The target is a bacterial ABM domain-containing protein. The site is a set of β-strands edged by lysine-rich loops, where exposed hydrophobic side chains lie among charged ones.

Target sequence: MKKIFHLQVENKNSDRLVDAIKHEIRKYIKRERAKKTPEGFHFWEFECRFGETSENAEAVHQADLSEEIDKAHSAKWSECYVEIIAVPAKKPATPAKVVEEKK

Starting nanobody (VHH): QVQLVESGGGLVQAGGSLRLSCAASGSTSDFILFGWYRQAPGKQRDFLAVISYGGRTDYADSVKGRFTISRDNAKNTAYLQMNSLKVEDTAVYYCAAATEDDRTTFYWGQGTQVTVSS

Co-folded model of the target and the binder:
Amino acid sequence: MKKIFHLQVENKNSDRLVDAIKHEIRKYIKRERAKKTPEGFHFWEFECRFGETSENAEAVHQADLSEEIDKAHSAKWSECYVEIIAVPAKKPATPAKVVEEKK
Amino acid sequence: QVQLVESGGGLVQAGGSLRLSCAASGSTSDFILFGWYRQAPGKQRDFLAVISYGGRTDYADSVKGRFTISRDNAKNTAYLQMNSLKVEDTAVYYCAAATEDDRTTFYWGQGTQVTVSS
Repeated sequence: MKKIFHLQVENKNSDRLVDAIKHEIRKYIKRERAKKTPEGFHFWEFECRFGETSENAEAVHQADLSEEIDKAHSAKWSECYVEIIAVPAKKPATPAKVVEEKK
Repeated sequence: QVQLVESGGGLVQAGGSLRLSCAASGSTSDFILFGWYRQAPGKQRDFLAVISYGGRTDYADSVKGRFTISRDNAKNTAYLQMNSLKVEDTAVYYCAAATEDDRTTFYWGQGTQVTVSS
């Protein structure tokens, strides 16, 4: 996914636009994660970039996308660029903020 | 249409180093993954290393610490730096790549021979 989302649209509630964007992203990731991996790979990793434009977008962890969209909404951005590339991986995706404890 | 061309193979003494290159062309979408594999005579093709578009790497345990994969996205080129080479590293080395448009299928190069002498 390489897409510009509009955060402000005439006659539309901006909070609902944000919710719809997050839903579209979750649906996209779920669909891509369900695809068969190539031989020798067992996982999908999602490499994400986020910003106001494609030129100034920066790498972000997949789990942080929702927070970045909320920040853009609070900052009154008119649009944002979301890039999500599914890449085959040999290891499970790295957790964003939580180290899983054994127990 | 997708073409992968390996180079940099040859004869090297045990303990020596070689750097392989893989130049990729013929895709309108990005090369999201490059990998290096090798095949010795009479054996199956073995995984060595992989690098994603974002630069994340994975290595086979047998080469971890000796081999380093890298890539130059502007040149669509992947590299394999091979240090501390052993006779058992003798094989044909293959580059593999996947494109964004065809993420489930690998394209393969012709291979380059690496021979490590004692």

Residues are numbered sequentially along each chain, without an antibody numbering scheme. All structures and effects here came from comparing computer-predicted complexes, and none was measured.

At the start, the binder's CDR1 reached the target's K2, F41, I85 and P88, while CDR2 met F41, E45, E47 and K91. CDR3 spanned target residues including K2, E32, P38 and W44. Each variant was built on, and compared with, the best design up to that point, which I call the working design.

The first variant combined L33I, S52E and R56L. Binder L33 had rested against the target's F41 and P88, S52 had hydrogen-bonded to target E47, and R56 had formed a salt bridge with target E45. The set was predicted to be strongly deleterious and was dropped. No reliable binding geometry emerged, so there were no new contacts to inspect. Adding an acid and removing a base beside two glutamates could plausibly cause repulsion, though the swaps cannot be separated.

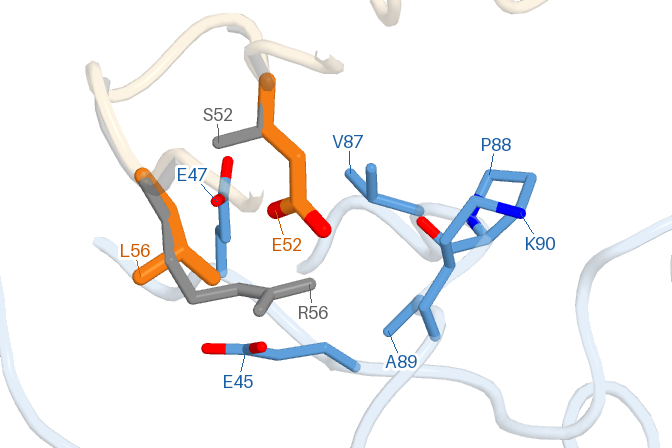
S52E and R56L, overlaid on the earlier design's pose near target E45, E47 and V87, with old side chains gray, new ones orange and target residues blue. Dashes in these pictures mark polar contacts in a single prediction; the text counts only contacts that most of the models share.

D58E lengthened a CDR2 acid that had been salt-bridged to the target's K91. It was predicted to improve binding and entered the working design. The glutamate gave up the salt bridge, but hydrogen-bonded to the backbone of target K90 and K91 and lay against K90. Binder S52 also picked up target V87. The extra methylene probably let the carboxylate reach backbone groups, which make steadier partners than a flexible lysine tip.

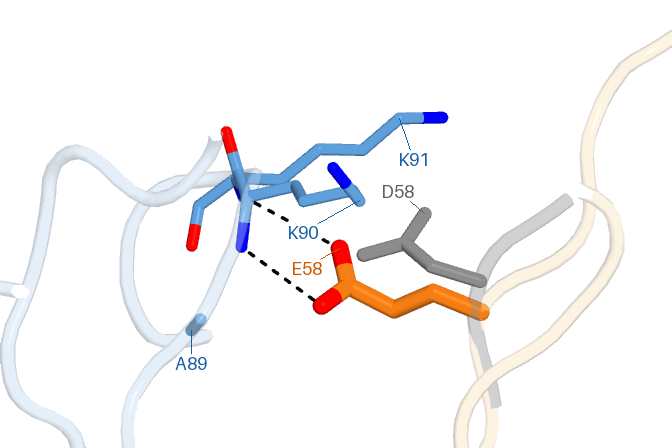
D58E beside the target's A89, K90 and K91.

G54L added a side chain where the binder had offered only a backbone hydrogen bond to target E47. This variant was expected to be a stronger binder, and the swap was kept. Leucine preserved that bond and settled against the target's E47 and R49. Although S52 lost its V87 contact, binder Y53 gained a backbone hydrogen bond to E47 and both touched and hydrogen-bonded to target E83. Charged side chains have greasy stems, and covering those may have helped seat the whole loop.

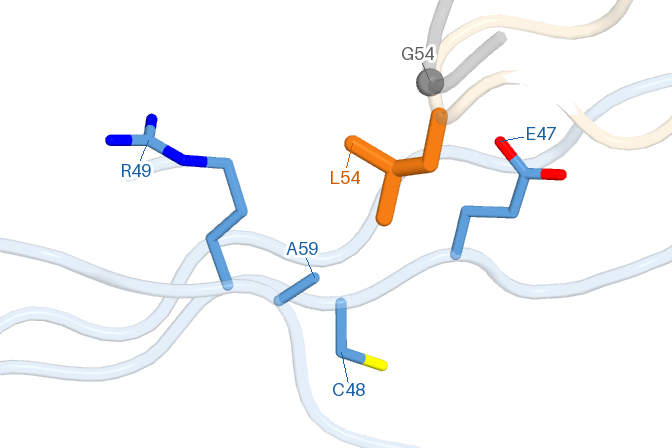
G54L with target E47, C48, R49 and A59.

S52L, R103Q and T104L came as a group. Binder S52 had its hydrogen bond to target E47, and T104 leaned on target W44. Binder R103 paired with the target's E32, sat near the like-charged K35 and touched W44 and A86. The group was predicted to destabilize the complex severely and was discarded. Q103 held W44 and bonded to the A86 backbone, and L104 touched P38 and W44. However, L52 only grazed the target, and binder V50 came away from target F41. Replacing a small hydrogen-bonding residue in CDR2 with a bulky one is a plausible cause, but was not isolated.

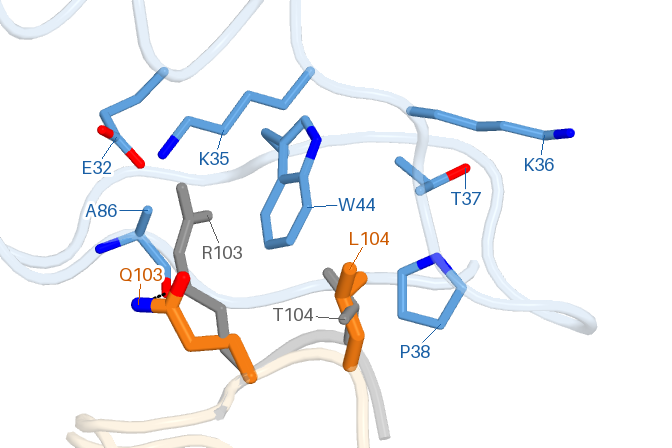
R103Q and T104L among target E32, K35, P38, W44 and A86.

T104S and F106L trimmed two CDR3 residues that had touched the target's W44 and F41, respectively. Together they were predicted to be beneficial, and both carried forward. S104 traded W44 for a hydrogen bond to the backbone of target K36, while L106 contacted both P38 and F41. Smaller side chains may have fitted this target loop more easily, with either or both responsible.

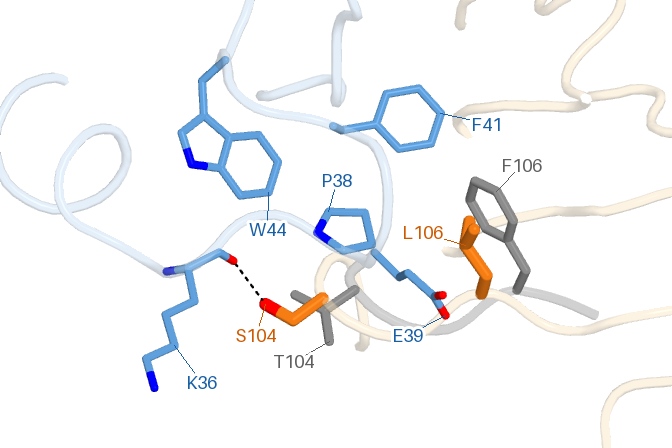
T104S and F106L near target K36, P38, F41 and W44.

L54F and S104K enlarged the binder's leucine over target E47 and R49 and its serine bonded to the K36 backbone. The pair was expected to give a much weaker binder and was rejected. F54 reached further, to target C48 and A59, but binder Y53 lost its hydrogen bonds to E47 and E83, and E100 slipped off target I85. K104 made little contact. The ring may have displaced its neighbor, and a lysine is probably unwelcome beside the target's K35 and K36.

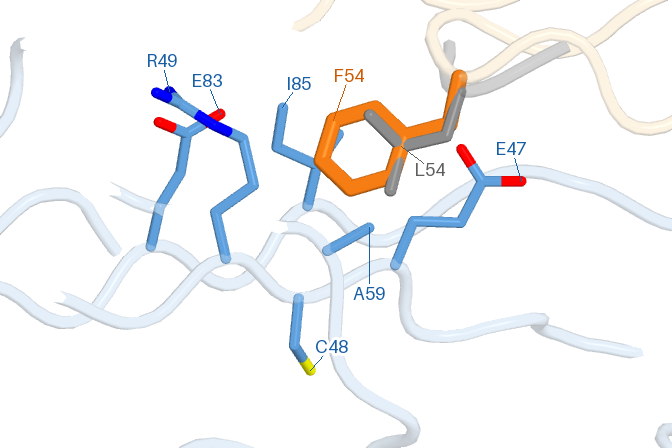
L54F with target E47, R49, A59 and E83.

E100Y replaced a CDR3 glutamate that formed a salt bridge with the target's K2 and touched I85. The swap was predicted to be neutral, so the working design stood. Tyrosine lay against K2 and I85 and hydrogen-bonded to the backbone of target M1, which apparently about repaid the lost charge pair.

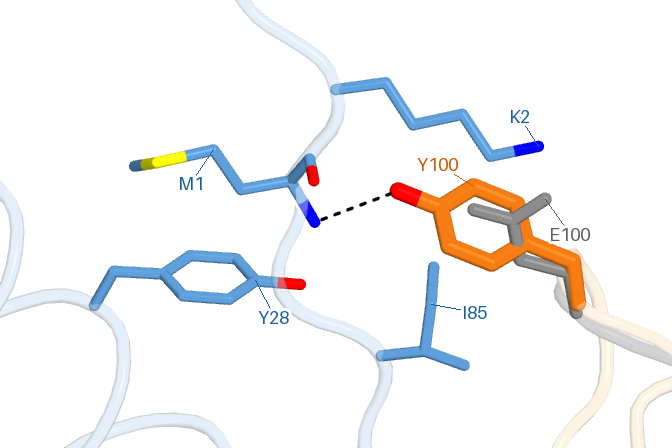
E100Y beside target M1, K2, Y28 and I85.

L54E put an acid in place of the binder leucine covering target E47 and R49. It was predicted to impair binding and was not kept. E54 did form a salt bridge with R49, but it also sat close to the negative E47, and binder Y53 again lost both hydrogen bonds. Where opposite charges are neighbors, attracting one can mean being repelled by the other.

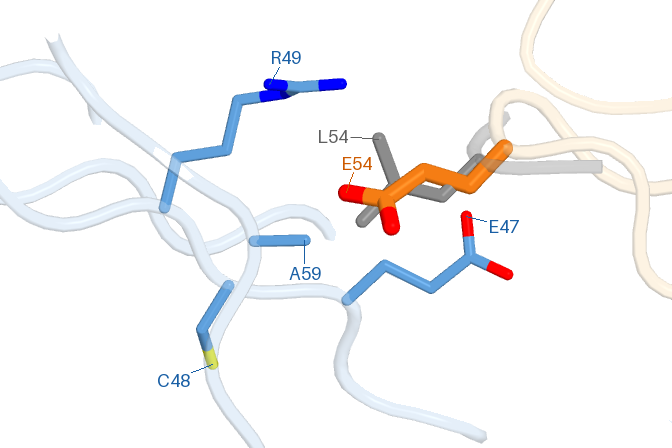
L54E next to target E47 and R49.

I32P altered a CDR1 residue resting on the target's I85. A weaker binder was expected, and isoleucine stayed. Proline touched both I85 and V87, yet binder Y53 lost its bond to target E83 and binder E100 lost I85. Its rigid backbone may have shifted the adjacent loops.

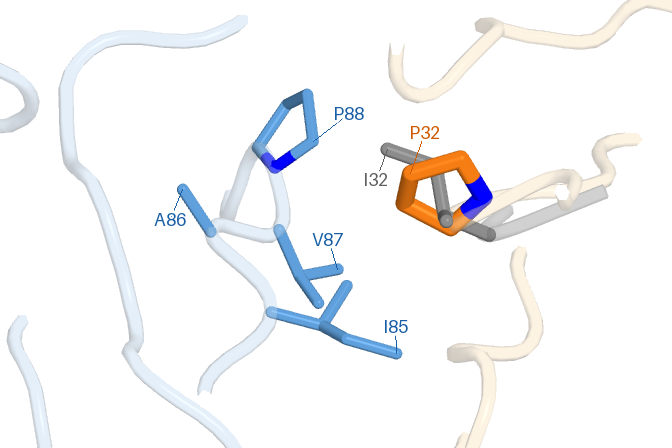
I32P against target I85, A86, V87 and P88.

T99I changed a CDR3 residue with no persistent target contact. Binding was predicted to be essentially unchanged, and the swap was left out. Isoleucine found no partner either, so its added hydrophobic surface presumably had nothing on the target to cover.

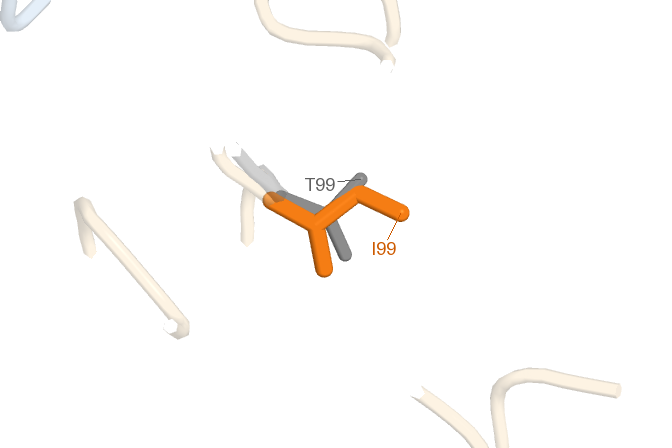
T99I, with no target residue near enough to be drawn.

L33F, R103Y and L106R were tried together. Binder L33 and L106 had covered the target's F41 along with P88 and P38, respectively, while R103 engaged E32, W44 and A86. The combination was predicted to impair binding drastically and was abandoned. The complex could not be modelled with confidence. Crowding the F41 patch and introducing a charge there may have contributed, but no single swap can be blamed.

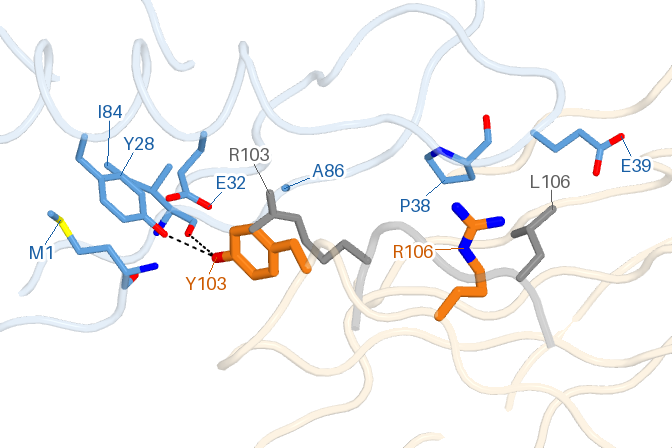
R103Y and L106R with target Y28, E32, P38, E39 and A86.

Another variant joined F34Y and R103P to a repeat of E100Y. Binder F34 had no lasting target contact, E100 met target K2 and I85, and R103 still engaged E32, W44 and A86 while lying near K35. The trio was predicted to stabilize the complex and became the working design. Y34 remained out of contact, Y100 behaved as before, and P103 kept only W44. Since E100Y alone had been neutral, the gain probably involved the other swaps. Proline may have stiffened CDR3 and relieved repulsion from K35, though an indirect effect of Y34 is also possible.

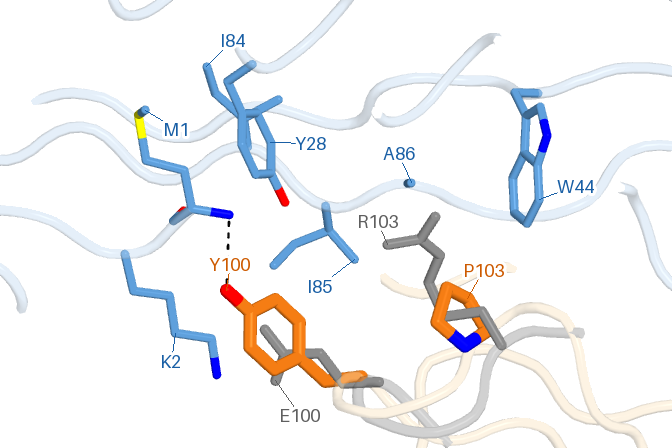
R103P and E100Y near target M1, K2, W44, I85 and A86.

Y53G, L54K and R56H rewrote much of CDR2. Binder Y53 had engaged the target's E47, E83 and I85, L54 had covered E47 and R49, and R56 had paired with E45. The predicted effect was severely deleterious, and none was retained. G53 and H56 scarcely reached the target, and K54 held E47 but not R49. Binder L33 gained target V87, evidently little compensation for losing an aromatic anchor and a salt bridge together.

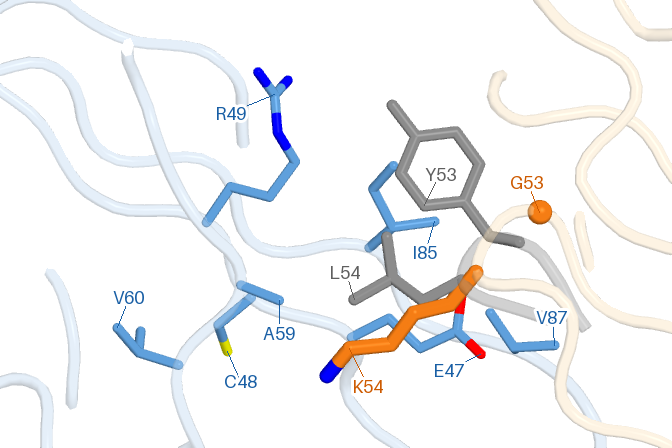
Y53G and L54K with target E47, R49, I85 and V87.

E58D and Y100F altered two binder residues that hydrogen-bonded to target backbone, the first at K90 and K91 and the second at M1. This pair was predicted to destabilize the complex and was set aside. D58 returned to its K91 salt bridge, and F100 touched M1, K2 and I85 but had no hydroxyl to bond with. The earlier D58E result suggests that the shorter acid explains at least part of the loss.

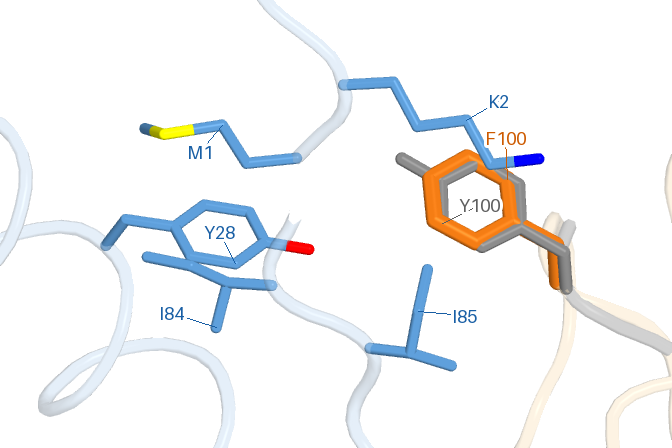
Y100F beside target M1, K2 and I85.

E58D was then combined with D30I and Y100L. Binder D30 had formed a salt bridge with target K2, E58 had held the K90 and K91 backbone, and Y100 had met M1, K2 and I85. The variant was expected to bind more weakly, leaving the working design intact. D58 again paired with K91, I30 hardly met K2, and L100 kept only I85. Binder R56 gained a salt bridge to target E47, but that apparently did not offset the shorter acid and the loosened grip on the target's N-terminus.

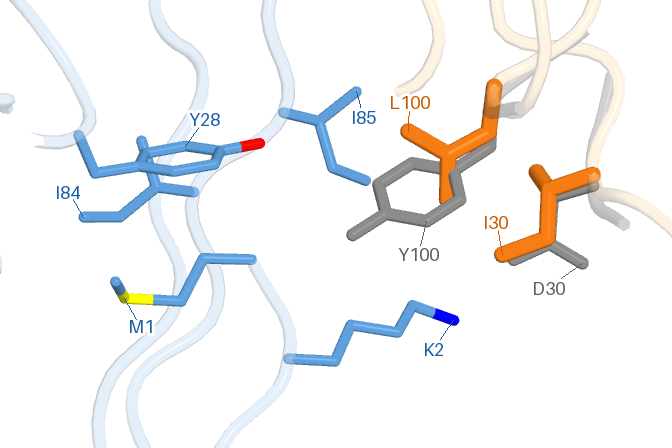
D30I and Y100L near target M1, K2, Y28 and I85.

L33H, L54I and R56Y replaced the binder's contacts with target F41 and P88, with E47 and R49, and with E45, respectively. They were predicted to be highly deleterious and were not adopted. H33 kept only P88, I54 kept only E47, and Y56 merely brushed E47. Binder Y53 also left target E83, and L106 left F41. Weakening the hydrophobic patch and the CDR2 contacts at once probably accounts for the size of the drop.

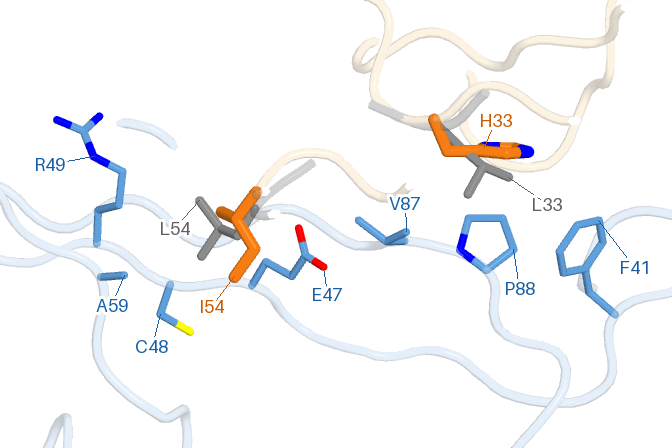
L33H and L54I with target F41, E47, R49 and P88.

S52G, P103I and S104Q changed binder residues that had engaged target E47, W44 and the K36 backbone, respectively. The prediction was for a far weaker binder, so these too were dropped. I103 touched W44 and A86, Q104 kept the K36 bond while adding K35 and W44, and binder E58 gained target A89. In CDR2, however, G52 lost the E47 hydrogen bond and Y53 came off E83. Those losses may have outweighed the extra contacts elsewhere.

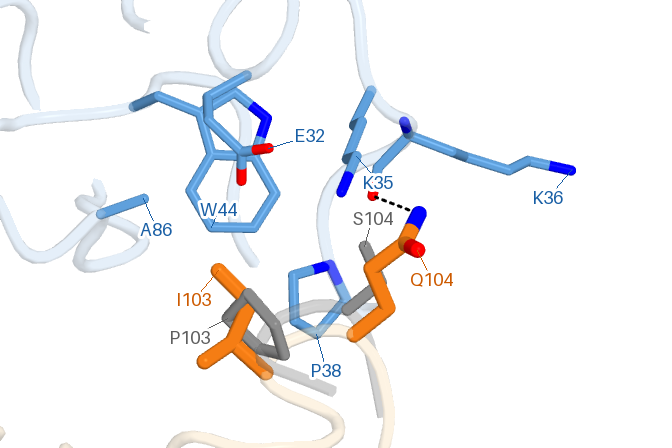
P103I and S104Q among target K35, K36, W44 and A86.

The best design overall carried F34Y, G54L, D58E, E100Y, R103P, T104S and F106L. It was predicted to bind far better than the starting nanobody, with a confidently modelled interface.

Final sequence: QVQLVESGGGLVQAGGSLRLSCAASGSTSDFILYGWYRQAPGKQRDFLAVISYLGRTEYADSVKGRFTISRDNAKNTAYLQMNSLKVEDTAVYYCAAATYDDPSTLYWGQGTQVTVSS

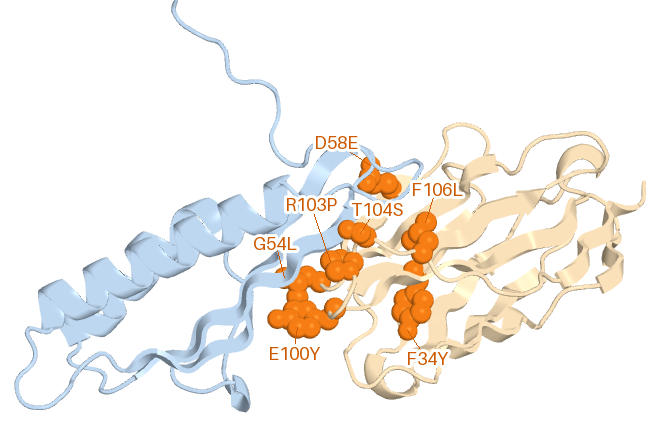
The final complex, with the target pale blue, the binder pale orange and side chains that differ from the start as orange spheres.

The predictions favor a binder anchored through CDR2. That means serine at 52 bonding to target E47, tyrosine at 53 reaching E83, leucine at 54 across E47 and R49, and arginine at 56 facing E45. At 58, glutamate is preferred to aspartate, apparently for its reach to the K90 and K91 backbone. The clearest evidence is at 54 and 58, which were changed singly. Every variant that lost the bond between Y53 and target E83 was predicted to bind less well.

Elsewhere, the models favor aliphatic residues at binder positions 32, 33 and 106 over the target's I85, P88, F41 and P38. They also favor an acid at 30 for target K2, tyrosine or glutamate at 100, proline at 103 against W44, and a small polar residue at 104 for the K36 backbone, though most of these were judged only in combinations. They argue against an acid at 54 and proline at 32 and, less certainly, against changing S52, adding bulk at 54, or placing positive charge at 104 or 106.